A phenylalanine near the start of a target helix is the landmark of this site, with a row of binder side chains gathered around its ring. The target is a metalloregulation DNA-binding stress protein from the Terrabacteria group, and the binder is a 73-residue miniprotein. All structures and binding effects described here are computed predictions, and none has been measured.

Target sequence: MNLENVLNQQIADFNVLYTKLHRFHWYVKGPQFFTLHEKFEELYNETADYIDEYAERLLAIGGSPIATMKQFLQAATLSEDGNEQTSEEMVETLINDYTLLVKNLKNAVENAEAAHDHVTADLFIGTIGNIEKHIWMLKAALPVKTSVNA

Starting binder: SDPNDPSDPNSPAYRSFKRIHEEAKEATDEELDAIYERAPVGPGGSDEDYFPFPSEEDKEEFFDMLRAFRAFQ

Predicted complex (target, then binder):
């Protein structure tokens, strides 16, 4: 996969996640409402920053960002679908989505390095570190019976 | 209206969980432990007799998430 397609896949996935985090922000219910309502907003604001940063990096290296909802859904690896009934299920979905994003970004680092684009690789590496911290935080926030599939 | 819906501003649940959230937001660890200790467990209700946590397990889960998110702030 060339580096332009790799960046556009990440842009697409961040757009899917951005919309999903808004849905979680709007529909979260239960005793954790205030805590999660606030956290989901923090995370979608961060996701919006990633969308812009990745699109502008792609422009800076001479590529063209995808920019329509149809294009995002066609390129994304994240599912927009979900049937989360509880706040716990929303947090579990977010952990799974972030885990997939980390996997994709680790492969993206290899693509950037193969292209000798160390600036783009650095962008991916910084994003990986930040998302892995979120995964750790979200897992710590789940009830005692929480497990993560390997 | 559901009295146990914390997303409904007119519910006793909303008022109870909002107050706990606001108190915990700037609490020290000692203050958070005190909030935990005095938070009542009991059947739901209305007004002054509302118990936000129907069990010790529900109470522990609520405060565990608060503690986790504080650790990453």
């Amino acid at each position: 996969m060339n580096l332009e397609n790799v960046l556009n896949q990440q842009i697409a996935d961040f757009n899917v996640l951005y919309t999903k985090l808004h849905r979680f922000h709007w529909y979260v219910k239960g005793p954790q409402f205030f805590t999660l309502h606030e956290k989901f907003e923090e995370l979608y604001n961060e996701t919006a920053d990633y969308i812009d940063e990745y699109a502008e990096r792609l422009l800076a290296i001479g590529g063209s960002p995808i920019a329509t909802m149809k294009q995002f859904l066609q390129a994304a690896t994240l599912s927009e679908d979900g049937n989360e009934q509880t706040s716990e299920e929303m947090v579990e979905t977010l952990i799974n989505d972030y885990t997939l994003l980390v996997k994709n970004l680790k492969n993206a680092v290899e693509n950037a390095e193969a292209a000798h684009d160390h600036v783009t690789a650095d962008l991916f590496i910084g994003t990986i570190g930040n998302i892995e911290k979120h995964i750790w935080m979200l897992k710590a926030a789940l009830p005692v019976k929480t497990s993560v599939n390997a | 209206s559901d009295p146990n819906d914390p997303s409904d501003p007119n519910s006793p649940a909303y008022r109870s969980f909002k107050r706990i959230h606001e108190e915990a937001k700037e609490a020290t660890d000692e203050e958070l432990d005190a909030i935990y200790e005095r938070a009542p467990v009991g059947p739901g209700g209305s007004d002054e007799d509302y118990f936000p946590f129907p069990s010790e397990e529900d109470k522990e889960e609520f405060f565990d998430m608060l503690r986790a998110f504080r650790a990453f702030q």

That phenylalanine, target Phe34, faces the binder's first helix. The binder's opening loop meets target Gly30 and Phe33, while its third helix covers a largely nonpolar patch that includes target Leu36, Met137 and Ala141. Each mutant is made from the current lead and compared with it, beginning with the starting binder.

## Mutant 1: Lys25Met and Leu66Pro

Binder Lys25, in the first helix, forms a salt bridge with target Glu38, and Leu66, in the third, rests against target Thr35. The predicted effect of replacing both is strongly negative, and the binder can no longer be placed reliably. Methionine cannot keep the charge pair and proline tends to break helices, so either edit could be responsible.

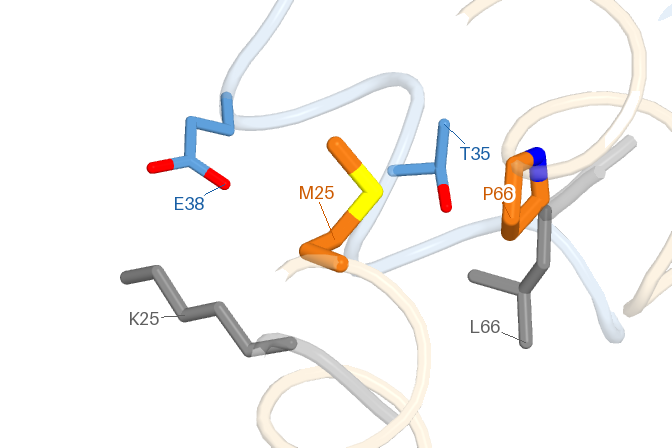
Lys25Met and Leu66Pro beside target Thr35 and Glu38, with old side chains in gray, new ones in orange and target residues in blue. Here and below, any dashes link polar atoms that lie close in one sampled model; some don't hold up in repeat predictions, and the text doesn't count them.

## Mutant 2: His21Phe and Phe69Met

Binder His21 lies against target Phe34, while Phe69, in the third helix, sits among target Thr35, Leu36, Lys39, Met137, Leu138 and Ala141. This pair is predicted to diminish binding sharply. No dependable complex emerges. Flexible methionine may fill that pocket less well than a ring, and phenylalanine at 21 gives up histidine's polar nitrogens.

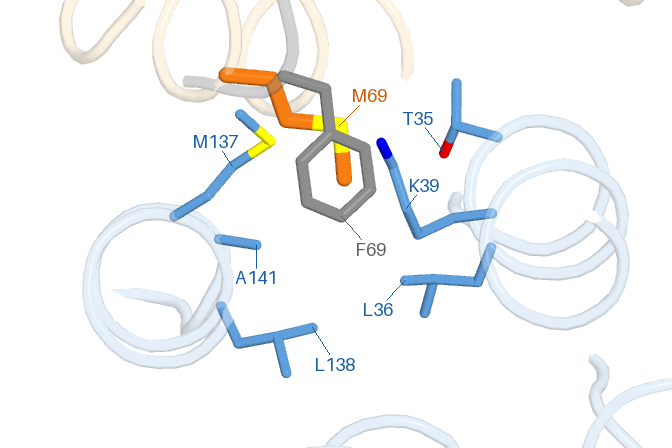
Phe69Met among target Thr35, Leu36, Lys39, Met137, Leu138 and Ala141.

## Mutant 3: Ala68Thr and Phe72Lys

Toward the end of the binder's third helix, Ala68 touches target Ala140 and Ala141, and Phe72 covers target Lys133, Trp136 and Met137. The mutant is predicted to be highly deleterious, and its position on the target is uncertain. Lysine would put a positive charge near target Lys133, while branched threonine may crowd a close approach between helices.

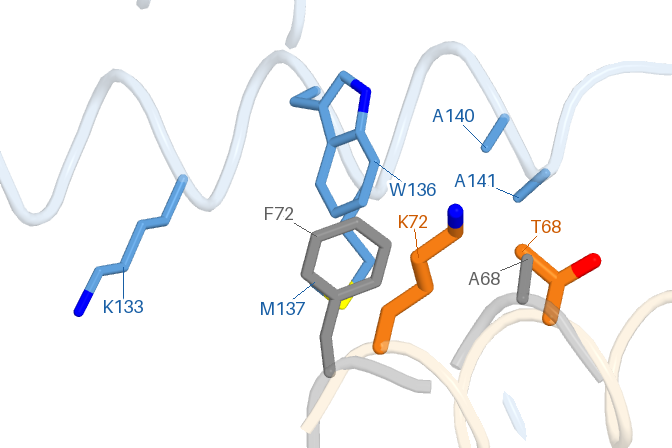
Phe72Lys and Ala68Thr with target Lys133, Trp136, Met137, Ala140 and Ala141.

## Mutant 4: Lys18Met and His21Tyr

Binder Lys18 and His21, a helical turn apart, both lean on target Phe34. Changing them together is predicted to be very harmful. The new contacts cannot be read with confidence. Tyrosine may be too long for histidine's space, or the charge of Lys18 may matter at this edge of the interface.

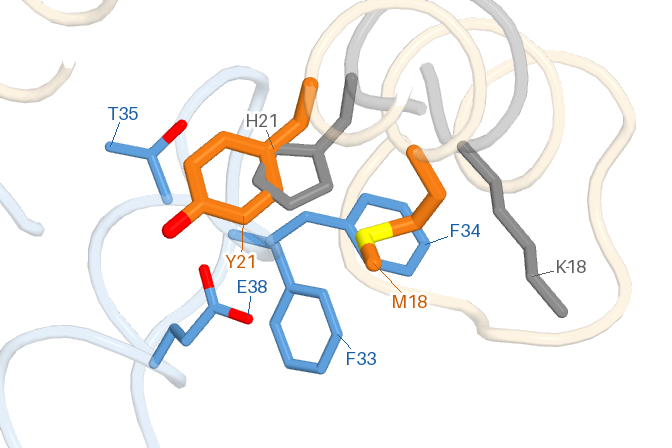
His21Tyr and Lys18Met laid onto the current lead's pose, near target Phe33, Phe34, Thr35 and Glu38.

## Mutant 5: Lys18Ile and His21Phe

The same binder neighbors of target Phe34 now both become purely nonpolar. The predicted effect is strongly negative, with no settled binding arrangement. Both mutants containing His21Phe fare badly, though neither isolates it. Making the surroundings of Phe34 greasier does not seem to be enough to suit it.

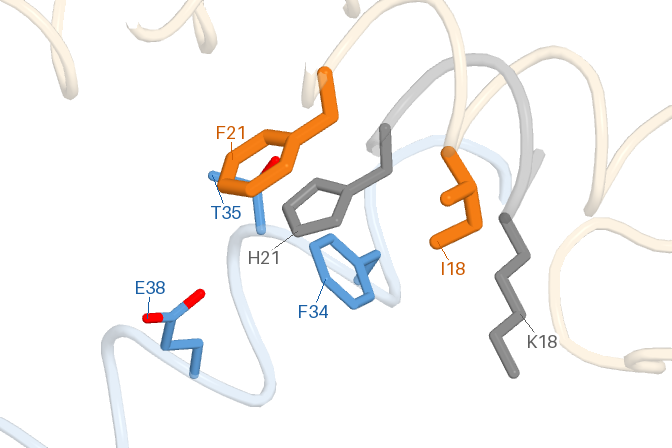
His21Phe and Lys18Ile near target Phe34, Thr35 and Glu38.

## Mutant 6: Glu61Leu and Phe69Val

Binder Glu61, in the third helix, has a backbone hydrogen bond with target Gln32 and touches target Pro143, while Phe69 occupies the pocket by target Leu36 and Leu138. These edits are predicted to diminish binding, and they leave the complex poorly defined. Valine is probably too short to reach everything the ring does, although leucine's share in the result is unknown.

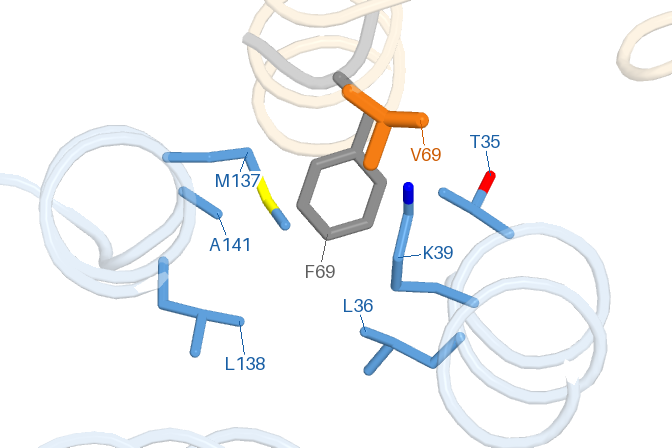
Phe69Val with target Thr35, Leu36, Lys39, Met137, Leu138 and Ala141.

## Mutant 7: Pro6Gln and Lys18Met

Pro6, in the binder's opening loop, sits against target Gly30, and binder Lys18 borders target Phe34. The combination is predicted to be severely deleterious. It yields no trustworthy placement. Losing proline's rigidity may loosen the loop, but Lys18Met, shared with mutant 4, is also a suspect.

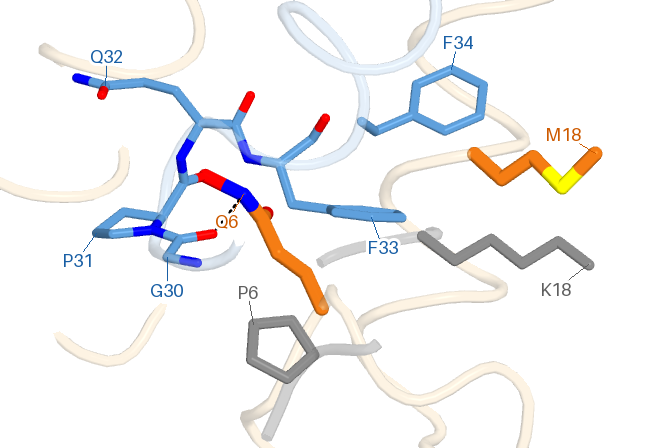
Pro6Gln and Lys18Met along the target stretch from Gly30 to Phe34.

## Mutant 8: Pro6His and Phe72Val

These edits fall at opposite ends of the binder chain, where Pro6 meets target Gly30 and Phe72 meets target Lys133, Trp136 and Met137. Their predicted effect is negative, and how the mutant would sit is unclear. A more flexible loop could explain this, as could a side chain too small to cover Trp136.

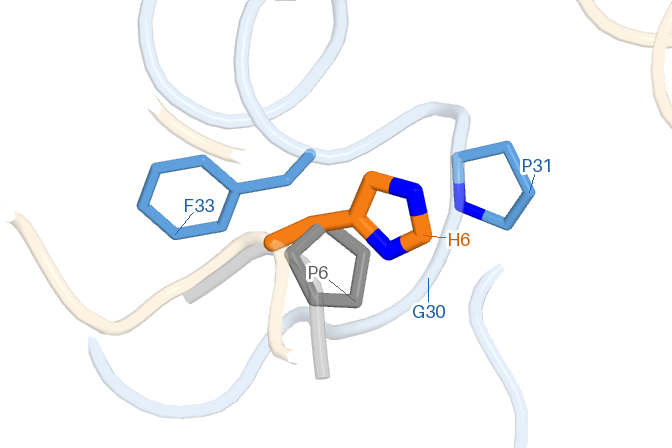
Pro6His beside target Gly30, Pro31 and Phe33.

## Mutant 9: Ser7Val and Lys25Tyr

Binder Ser7 contacts target Phe33 from the opening loop, and Lys25 pairs with target Glu38. The mutant is predicted to diminish binding greatly, leaving no credible interface to inspect. As in mutant 1, the charge facing Glu38 is removed, which is a plausible common cause. Valine may also suit the loop poorly.

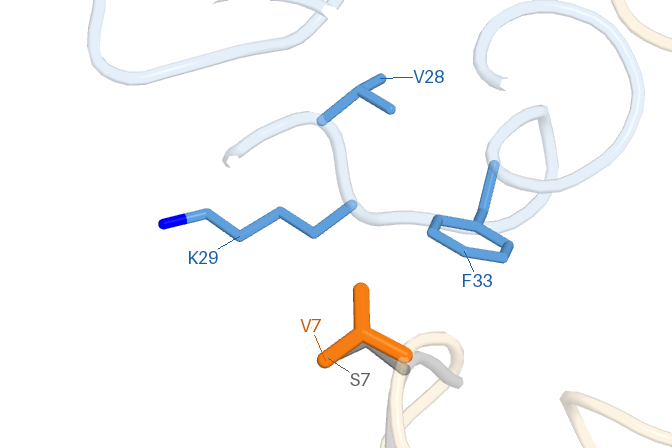
Ser7Val near target Val28, Lys29 and Phe33.

## Mutant 10: Phe17Tyr and Glu61Ala

Phe17, in the binder's first helix, touches target Pro31 and Phe34. Binder Glu61 contacts target Pro143 and has its backbone hydrogen bond with target Gln32. Together the edits are predicted to boost binding greatly, and this mutant becomes the current lead.

Tyr17 keeps Phe34 but loses Pro31. Ala61 retains the hydrogen bond and now nestles against Gln32 instead of Pro143. Elsewhere, binder His21 gains contact with target Thr35 and binder Asp58 with target Pro31, while binder Leu66 loses its steady contact with Thr35. Trading a long, charged side chain for a small helix former may let the binder settle closer to the target's loop, but neither edit is tested alone.

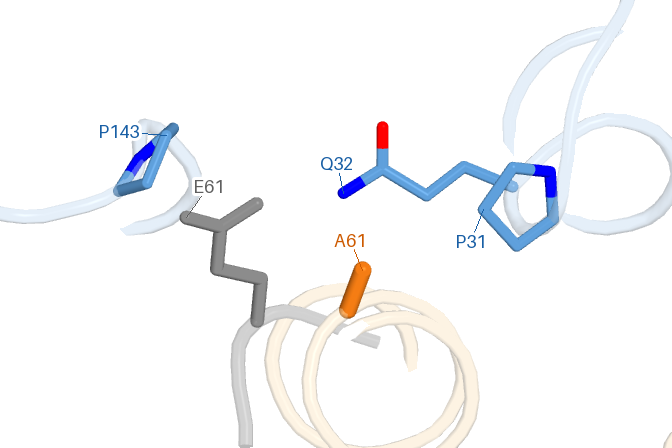
Glu61Ala with target Pro31, Gln32 and Pro143.

## Mutant 11: Glu23Ala and Ala34Glu

Binder Glu23, in the first helix, and binder Ala34, in the second, have no lasting contact with the target. Editing them is predicted to be harmful, so the current lead stays. Neither new residue engages the target. Binder Tyr17 picks up target Pro31, while binder Asp58 loses it and Ala61 loses its packing against target Gln32. These shifts do not clearly explain the result, which may arise within the binder's own fold.

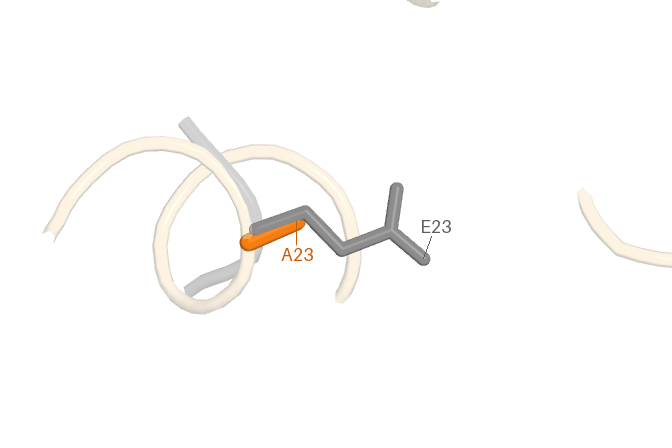
Glu23Ala, with no target residue close enough to be drawn.

## Mutant 12: Ser7Phe and His21Leu

In the current lead, Ser7 hydrogen-bonds to target Lys29 and touches target Phe33. Binder His21 lies against target Phe34 and Thr35 and hydrogen-bonds to Glu38. The predicted effect is strongly negative, and the binding geometry becomes uncertain. Neither new side chain can form a hydrogen bond, and phenylalanine may also overfill serine's space.

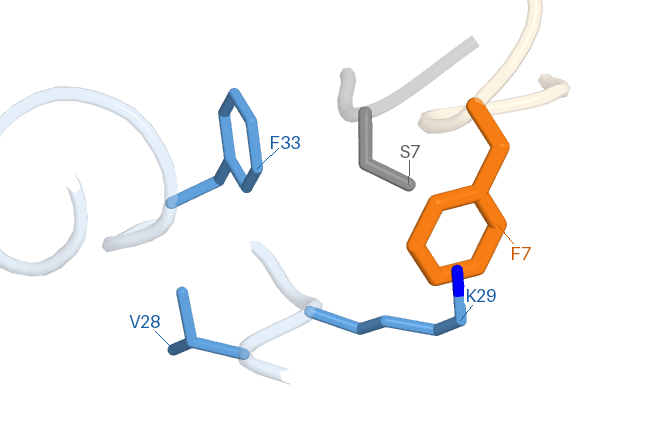
Ser7Phe laid onto the current lead's pose, beside target Val28, Lys29 and Phe33.

## Mutant 13: Ala68Asn and Phe69Tyr

Binder Ala68 touches target Ala141, next to where Phe69 reaches toward target Leu36 and Leu138. Enlarging both is predicted to be very harmful, with no convincing docked structure. Both edits bring polar groups to a mostly nonpolar patch, where they may lack room or hydrogen-bond partners.

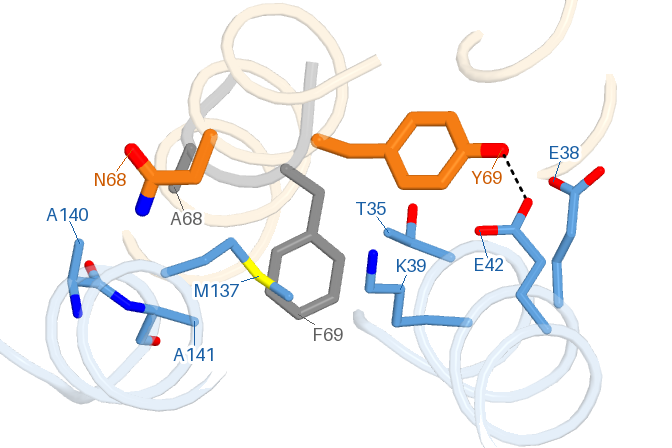
Phe69Tyr and Ala68Asn with target Thr35, Glu38, Lys39, Glu42, Met137, Ala140 and Ala141.

## Mutant 14: Lys18Arg and Phe69Trp

Binder Lys18, against target Phe34, keeps its charge, and Phe69, between target Leu36 and Met137, stays aromatic. The pair is predicted to be strongly deleterious. Its contacts are unresolved, but preserving chemical class appears insufficient: the larger indole may not fit the pocket, or arginine's broad tip may fit poorly beside Phe34.

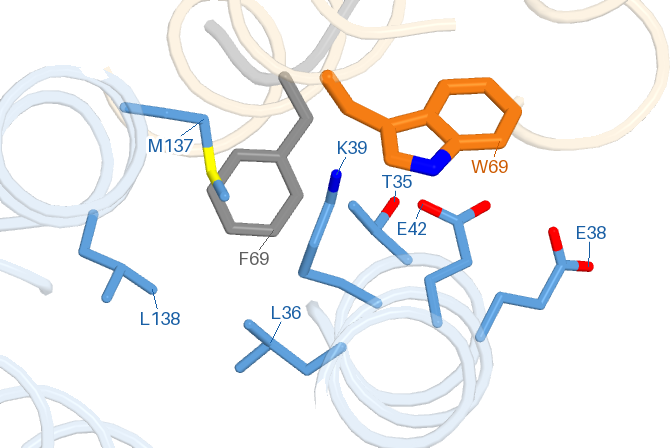
Phe69Trp among target Thr35, Leu36, Glu38, Lys39, Glu42, Met137 and Leu138.

## Mutant 15: Lys18Tyr and Phe69Trp

Tryptophan again replaces the binder's pocket residue Phe69, while Lys18, beside target Phe34, becomes aromatic. This is predicted to diminish binding steeply, and the binder finds no well-defined seat. The shared tryptophan is the simplest explanation for this mutant and the previous one, though both also remove Lys18.

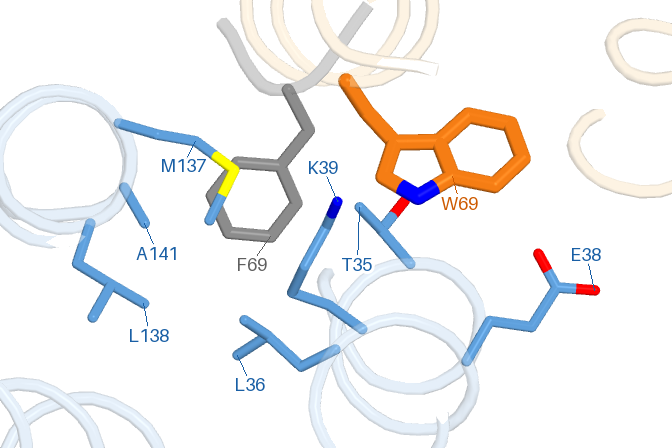
Phe69Trp with target Thr35, Leu36, Glu38, Lys39, Met137, Leu138 and Ala141.

## Mutant 16: Pro52Ala and Leu66Phe

Binder Pro52 lies in a loop with no steady hold on the target, and Leu66 only grazes target Thr35. The edits are predicted to be beneficial, and both pass into the current lead.

Ala52 remains out of contact, and Phe66 merely brushes Thr35. The gains appear elsewhere, as binder Ser7, Tyr17 and His21 settle against target Lys29, Pro31 and Glu38, respectively. This suggests an indirect effect through the binder's own packing or loop shape, to which either edit could contribute.

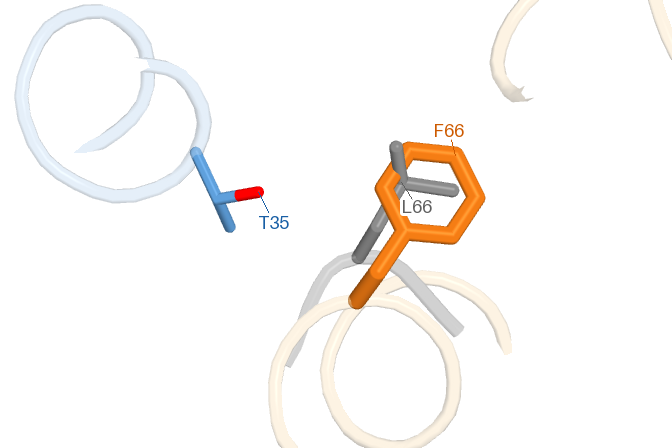
Leu66Phe beside target Thr35.

## Mutant 17: Phe62Leu and Phe72Leu

In the binder's third helix, Phe62 skims target Pro31 and Gln32, while Phe72 spreads over target Lys133, Trp136, Met137 and Ala140. The predicted effect is heavily negative, and the complex cannot be modelled with confidence. Leucine may lack the flat surface that suits Trp136, and Phe62 may help support the binder's fold.

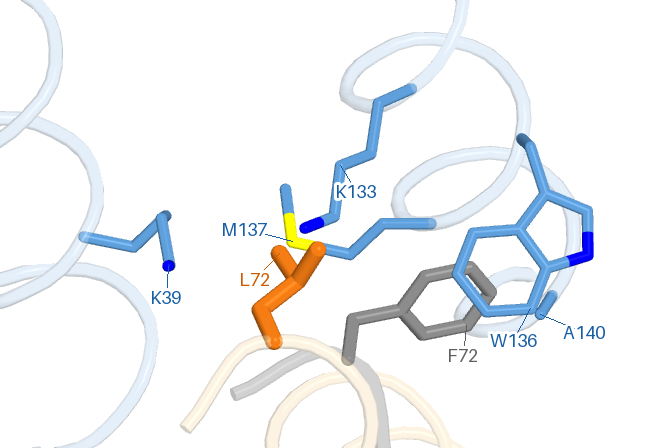
Phe72Leu with target Lys39, Lys133, Trp136, Met137 and Ala140.

## Mutant 18: Ser7Gly and Ala68Glu

Binder Ser7 rests on target Lys29 and Phe33, and Ala68 on target Ala141. Replacing them is predicted to be highly harmful, leaving the binder's orientation in doubt. Glycine removes the side chain and may slacken the loop, while glutamate would bring bulk and charge to a tight nonpolar contact.

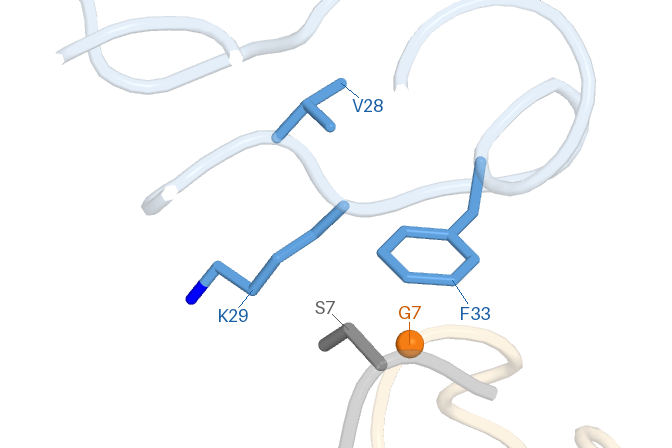
Ser7Gly near target Val28, Lys29 and Phe33.

## Mutant 19: Ser16Ala and Glu23Ala

Ser16 and Glu23, both in the binder's first helix, make no persistent target contact. The mutant is predicted to be neutral and is not carried forward. Neither alanine engages the target. Since Glu23Ala seems tolerated here, Ala34Glu becomes the likelier cause of the setback in mutant 11.

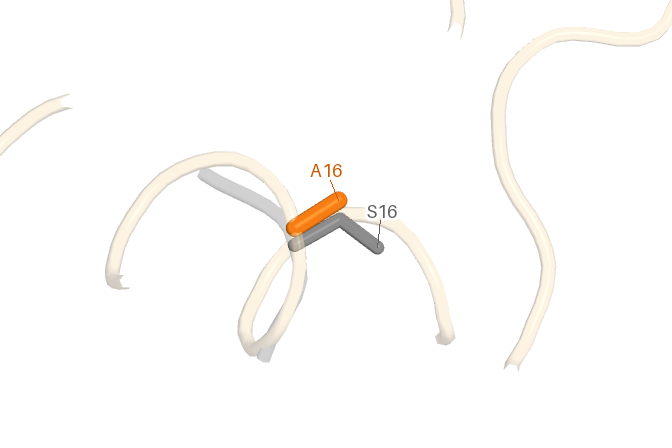
Ser16Ala, with no target residue near enough to be drawn.

## The resulting design and what the site favors

The best design is mutant 16, which carries Phe17Tyr, Pro52Ala, Glu61Ala and Leu66Phe. Its interface is modelled with confidence, and the predicted effect relative to the start is strongly positive.

Final binder: SDPNDPSDPNSPAYRSYKRIHEEAKEATDEELDAIYERAPVGPGGSDEDYFAFPSEEDKEAFFDMFRAFRAFQ

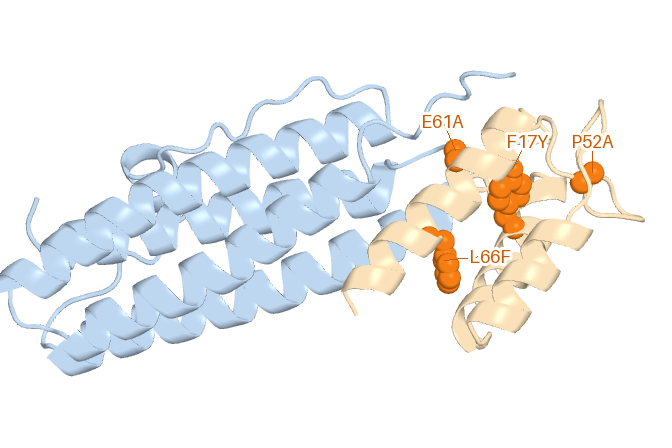
The whole final complex, with the target in pale blue, the binder in pale orange and side chains that differ from the start as orange spheres.

The predictions favor a closely fitted nonpolar face on the binder's third helix: Met65 across target Gln32, Thr35, Leu36 and Ala141, a small alanine at 68, phenylalanine at 69 in the pocket, and phenylalanine at 72 against target Trp136. Every mutant that alters 68, 69 or 72 does worse, although each carries a second edit.

Around target Phe34, they favor binder side chains that combine packing surface with a polar group: Tyr14, Tyr17, Lys18 and His21. Target Glu38 takes a hydrogen bond from binder His21 and a salt bridge from Lys25, while the compact Pro6 and Ser7 suit target Lys29, Gly30 and Phe33. Binder Tyr14 and Met65 are never varied, so their roles rest on contacts alone.

The predicted gains come in pairs, tyrosine at 17 with alanine at 61 and alanine at 52 with phenylalanine at 66, and are best kept that way. The predictions argue against resizing the rings at 69 and 72, adding bulk or charge at 68, putting proline in the third helix, or trading the polar side chains at 7, 18, 21 and 25 for greasier ones.